Engineer: The surface this nanobody covers on alkylmercury lyase is made of a helix, a neighbouring strand and the loop between them.

The target sequence is: MNQPETTTRITVLTVPGCPNAPLVRVRIATALAGRTVPVDRVEVPDEEEAVRRGMNGSPAVLVNGTDPFAEPGVRPSLSCRLYRHADGTTDGAPTVADLRRALAASGPAGTPGEG

The starting nanobody is: QVQLQESGGGLVQPGSSLRLSCAASGFTFSKDLMHWVRQAPGKGPEWVSIISPKGDETNYATSVKGRFSISRDNPSKTLYLQMNSLRPEDSAVYYCAREPEEFITYTGESYDLDYRGQGTQVTVSS

What holds them together?

Analyst: The structures and outcomes here are all predictions, with no affinity measurements behind them. The binder's L33 in CDR1, and I50, P53, E57 and N59 in CDR2, cover the target helix, while framework W47 reaches its end. In CDR3, E99 forms salt bridges with target R25 and R41, F103 rests against R41, and Y111 lies on target A29 and V39.

Engineer: With that as the baseline, what do the swaps S110N and Y111P do?

Analyst: The mutant comes out behind in the prediction. In CDR3, S110 only grazes target T36, V37 and P38, whereas Y111 spans helix and strand. Proline removes that aromatic ring and restricts the backbone, a plausible cost, but there is no reliable pose to inspect.

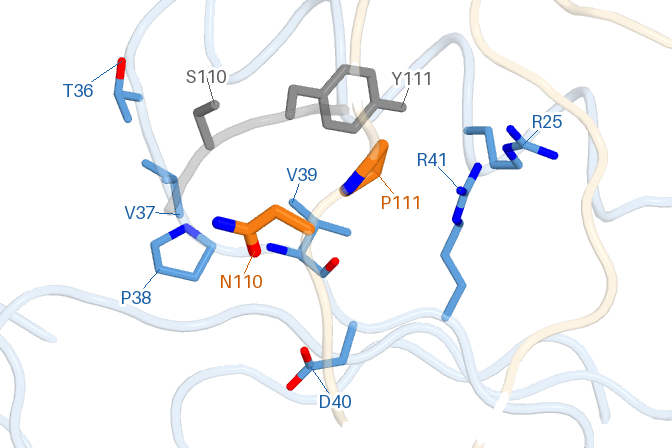
S110N and Y111P laid onto the earlier pose near target T36 to R41, with old side chains gray, new ones orange and target residues blue. Only one of the repeated predictions is pictured each time, with dashes for its possible hydrogen bonds; the description keeps to bonds found in a majority of the models.

Engineer: What about L33F with S110L?

Analyst: This pair comes out far ahead in the prediction and becomes the baseline. Binder L33 touches target R25, while F33 covers P22, R25 and V26, so the broader ring probably fits the helix better. L110 makes no lasting contact. The pose also shifts, bringing binder E57 onto target P22 and giving binder E101 a backbone hydrogen bond to target R41.

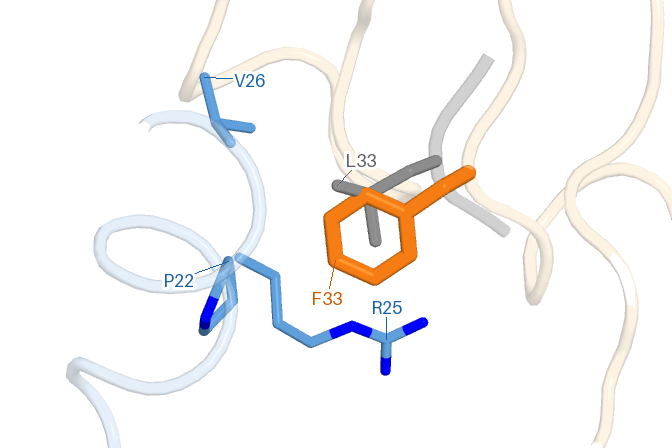
L33F beside target P22, R25 and V26.

Engineer: And I50N with Y106L?

Analyst: The prediction puts that mutant far behind, with no dependable pose. In the baseline, I50 in CDR2 sits on target V26, and Y106 in CDR3 on target A29 and L32. A polar asparagine and a shorter leucine may cover these nonpolar spots poorly.

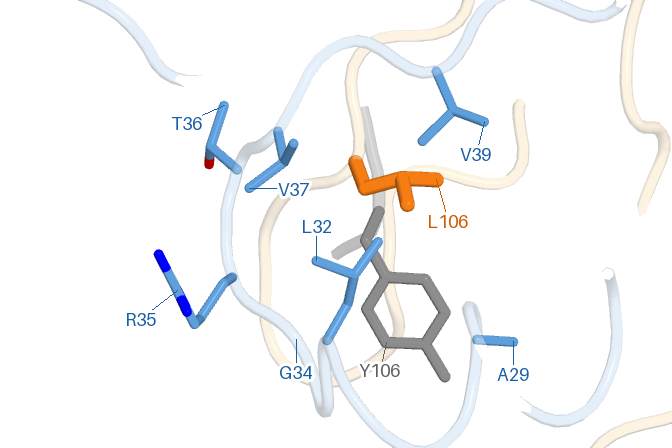
Y106L near target A29, L32 and V39.

Engineer: How do E102G and Y106F fare in CDR3?

Analyst: They come out behind. Glycine gives up a faint touch on target R41, and F106 keeps target A29 but loses L32. Binder T107 gains contact with target T36, which apparently cannot offset this and the loss of binder E101's bond to R41.

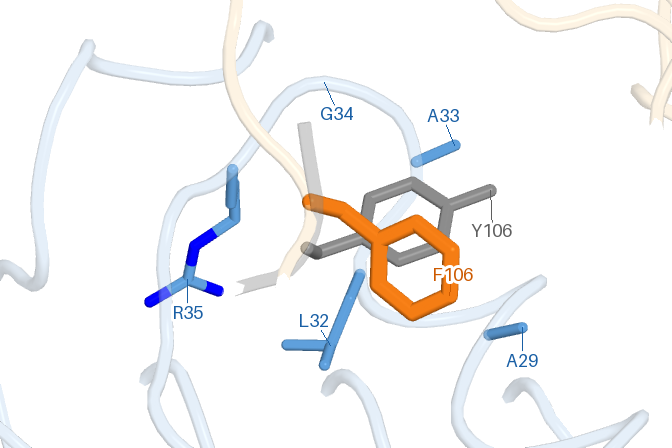
Y106F near target A29, L32 and A33.

Engineer: Suppose those two swaps come with F33L.

Analyst: Then the mutant falls far behind in the prediction and cannot be placed with confidence. It differs from the previous mutant only at binder position 33, which supports the value of phenylalanine across target P22, R25 and V26.

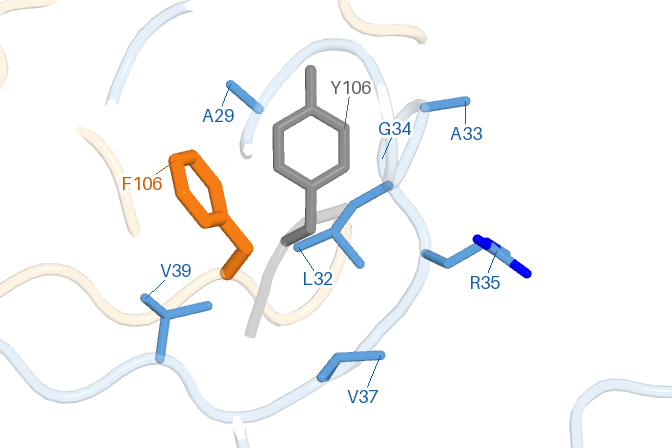
Y106F with target A29, L32, V37 and V39.

Engineer: What happens with S52F and T58W in CDR2?

Analyst: They land far behind the baseline. The small S52 and T58 both skim target V26, and S52 also skims target P22. Large rings may crowd the helix there, though the pose is too uncertain to show it.

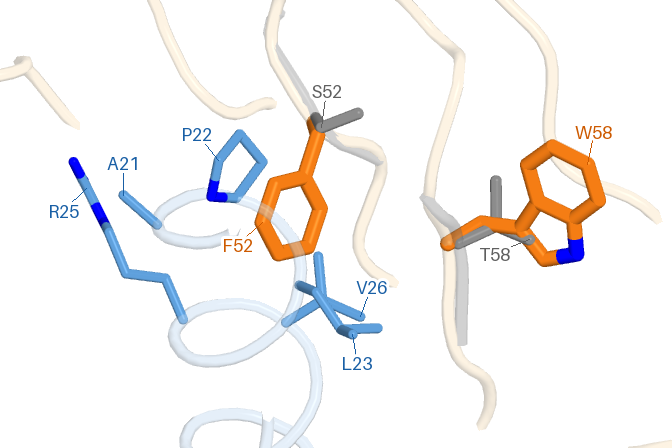
S52F and T58W laid onto the earlier pose near target P22, L23 and V26.

Engineer: What about E102G, I104G and E109G together?

Analyst: That mutant comes out ahead in the prediction, and all three swaps carry forward. G102 turns a faint contact with target R41 into a backbone hydrogen bond. Position 104 trades packing on target V39 for a backbone-to-backbone bond with R41, and G109 now brushes the target loop. Binder F103 settles on target R41, V42 and E43, although binder N59 and E101 lose their hydrogen bonds to the target. Glycine's flexibility may let CDR3 lie along the strand, but no single swap can take the credit.

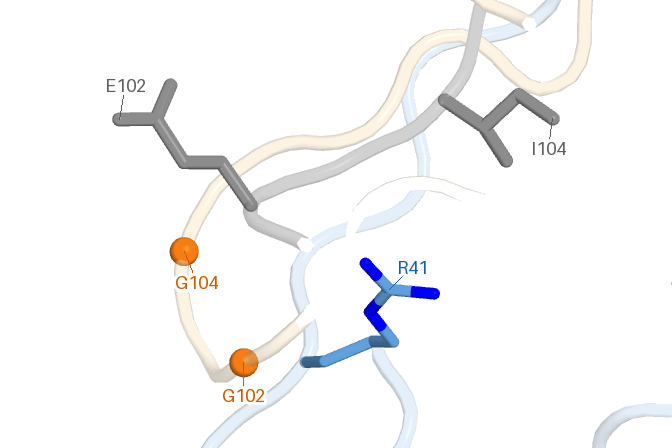
I104G and E102G at target R41, with the old binder laid onto the new pose.

Engineer: From there, what do N59P and Y106F do?

Analyst: They come out far behind. N59 in CDR2 rests on target T30, whereas proline only grazes target L23. Binder Y106 now lies along the strand, and F106 keeps its backbone bond to target V39 and its packing on R41, but stops packing on V39. Binder G102 also loses its bond to R41. Proline may distort CDR2, though its effect is not isolated.

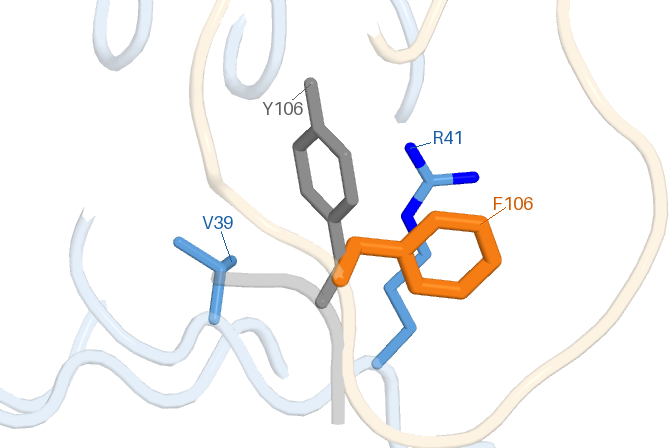
Y106F beside target V39 and R41.

Engineer: And Y106F paired with G108L?

Analyst: The prediction places this mutant ahead, making it the baseline. G108 hardly reaches the target loop, but L108 nestles against target A29, L32 and V39. F106 again keeps the V39 backbone bond and R41 packing. Covering the nonpolar patch between helix and strand plausibly outweighs binder T107's lost backbone bond to target V37.

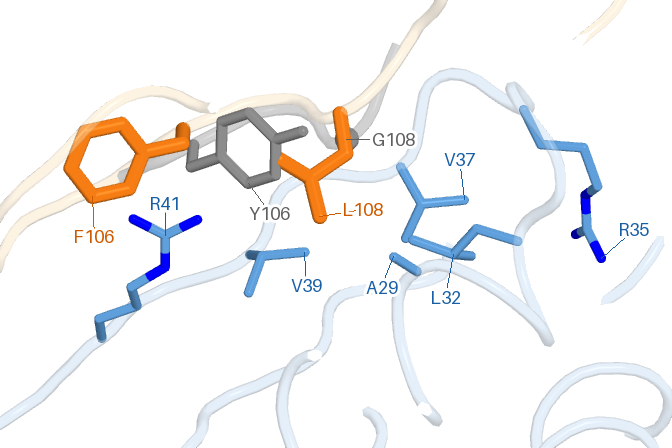
Y106F and G108L among target A29, L32, V39 and R41.

Engineer: What do S52A and T58S change?

Analyst: The mutant comes out about level, so the baseline stays. Both positions still skim target V26, and position 52 still skims target P22. These marginal sites seem to tolerate small side chains.

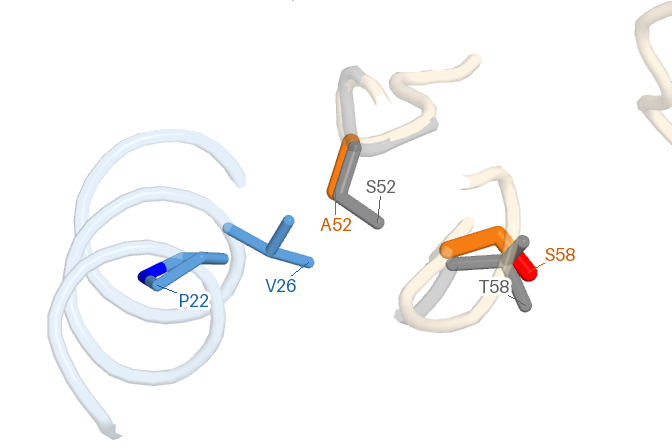
S52A and T58S near target P22 and V26.

Engineer: How about E57K with G104T?

Analyst: That pair is far behind in the prediction. K57 touches target P22, L23 and V26 just as glutamate does, but T104 loses the backbone bond to target R41. Binder E99 loses its R41 salt bridge and F103 leaves target V42, despite gains elsewhere. A branched side chain may disturb the strand pairing, and the charge reversal could also contribute.

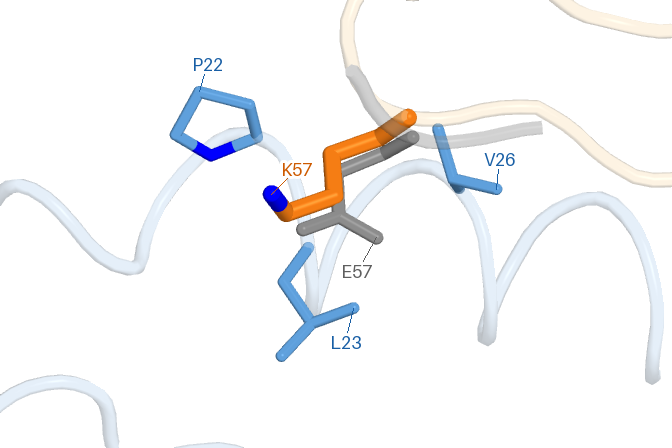
E57K beside target P22, L23 and V26.

Engineer: And G104S, L110K and D112G?

Analyst: Together they come out far behind. S104 bonds to the backbone of target V39 instead of R41, K110 leaves target G34, and G112 loses a light touch on target T36. Binder F103 and F106 lose packing on target E43 and R41 respectively, suggesting that CDR3 sits less well along the strand.

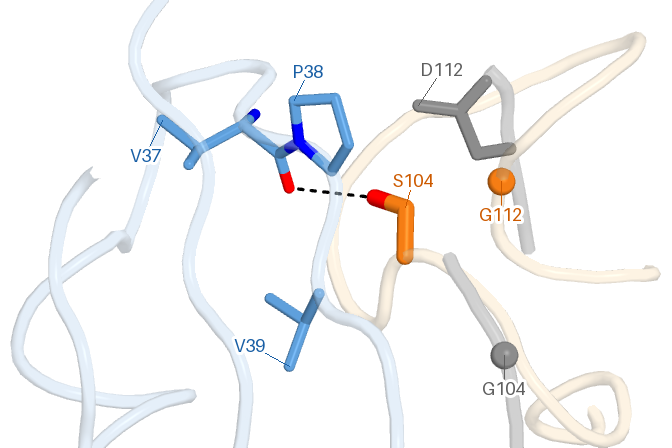
G104S and D112G near target V37, P38 and V39, with the old binder laid onto the new pose.

Engineer: What comes of F103K and L108F?

Analyst: The mutant trails the baseline in the prediction. K103 gains a salt bridge with target E43 but gives up the ring's contacts with R41 and V42. F108 keeps target A29 and L32 and adds a backbone bond to V37, yet loses V39. The new polar bonds seem not to repay the lost packing.

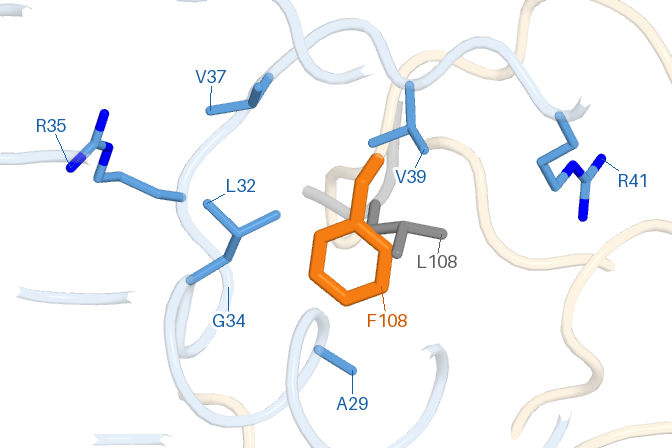
L108F among target A29, L32, V37 and V39.

Engineer: What about E57A with G109S?

Analyst: It comes out far behind. Alanine keeps target L23 and V26 but no longer reaches P22, while S109 makes firmer contact with target T36. A shorter reach or a stiffer loop could matter, but these modest contact changes do not explain so large a drop.

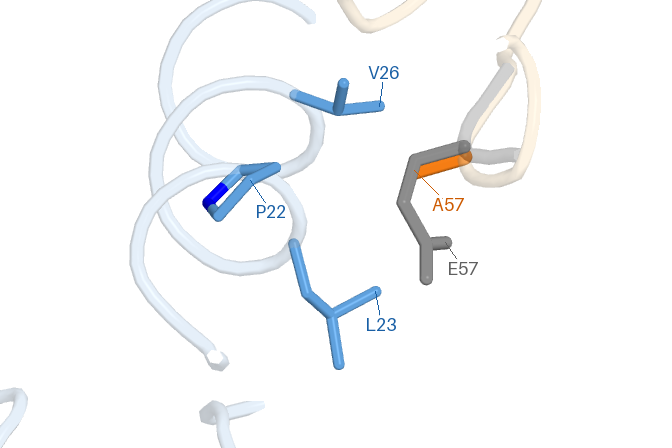
E57A beside target P22, L23 and V26.

Engineer: And S52E with F106Y?

Analyst: The prediction puts them behind. E52 presses more closely on target P22 and V26, and Y106 adds packing on target V39 and a hydrogen bond to R41. Those gains do not explain the result, though placing a charge against nonpolar residues may be costly.

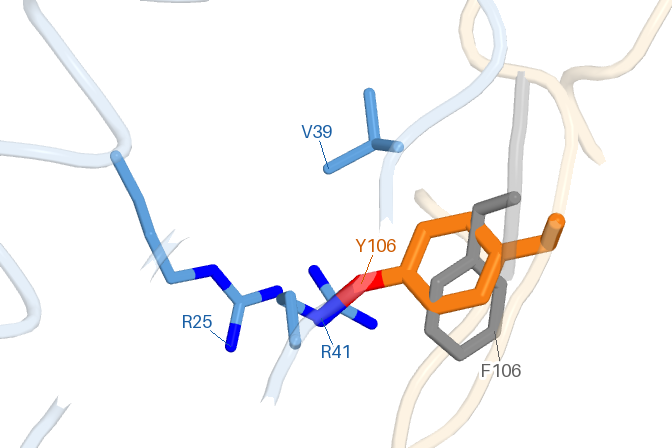
F106Y with target R25, V39 and R41.

Engineer: How do I50Q and F106W fare?

Analyst: They finish far behind, without a trustworthy pose. Glutamine puts a polar group where isoleucine meets target V26, and tryptophan may be too bulky beside target V39 and R41. This echoes the I50N mutant, but both include a swap at binder position 106, so the cause stays open.

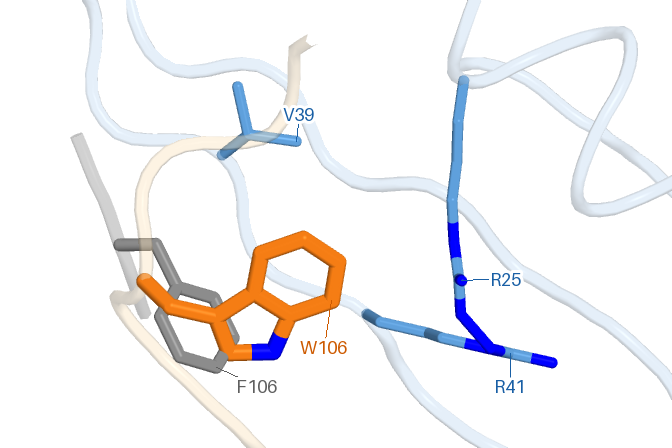
F106W with target R25, V39 and R41.

Engineer: What do H35Q and P100Y do?

Analyst: That mutant comes out far behind in the prediction. In CDR1, Q35 loses histidine's light touch on target A29. In CDR3, Y100 loses proline's backbone bond to target R41, and neighbouring E99 loses its salt bridge to that arginine. Proline may hold this stretch in a useful shape.

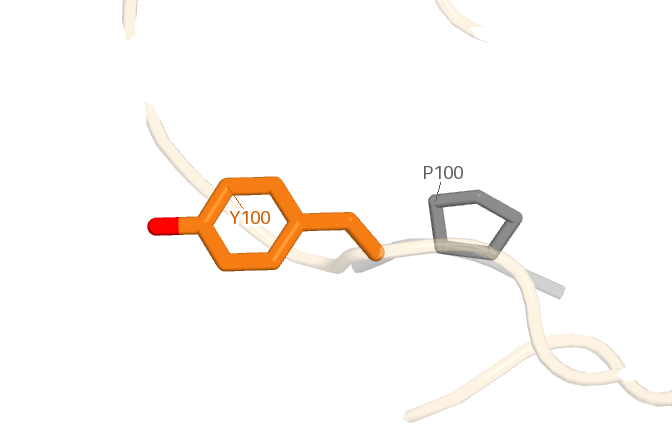
P100Y, with no target residue close enough to be drawn.

Engineer: Which design is best overall?

Analyst: The one carrying L33F, E102G, I104G, Y106F, G108L, E109G and S110L. It comes out far ahead of the start in the prediction, with a confidently modelled interface.

Its sequence is: QVQLQESGGGLVQPGSSLRLSCAASGFTFSKDFMHWVRQAPGKGPEWVSIISPKGDETNYATSVKGRFSISRDNPSKTLYLQMNSLRPEDSAVYYCAREPEGFGTFTLGLYDLDYRGQGTQVTVSS

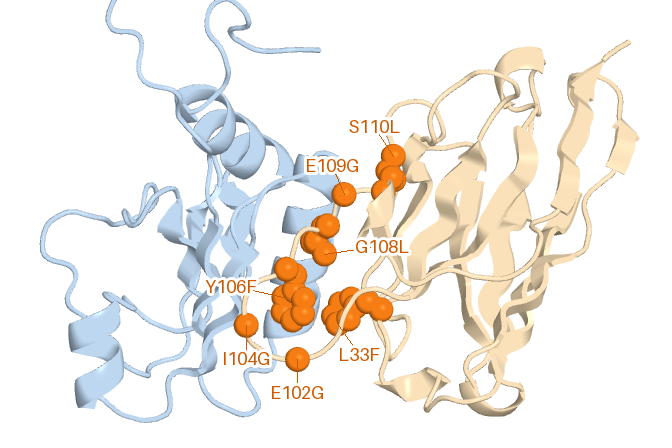
The whole final complex, with the target pale blue, the binder pale orange and side chains that differ from the start as orange spheres.

Engineer: So what does this target want from a binder?

Analyst: On the target helix, the predictions favor an aromatic ring at binder position 33 and a nonpolar I50, flanked by W47, E57 and N59. Between helix and strand, they favor a leucine at 108 covering target A29, L32 and V39.

On the strand, they centre on target R41. It takes a salt bridge from the binder's acidic E99, backbone bonds from P100, G102 and G104, and packing from the rings of F103 and F106, with F106 also pairing with the backbone of target V39.

They disfavor mutants with polar residues at binder position 50, bulk at 52 and 58, charge at 52, proline at 59 or 111, or replacements for P100 and G104. Because the swaps come in groups, these preferences are inferences. Added contacts alone do not ensure better predicted binding, and the favored designs keep nonpolar cover on the helix while holding the CDR3 backbone close to target R41.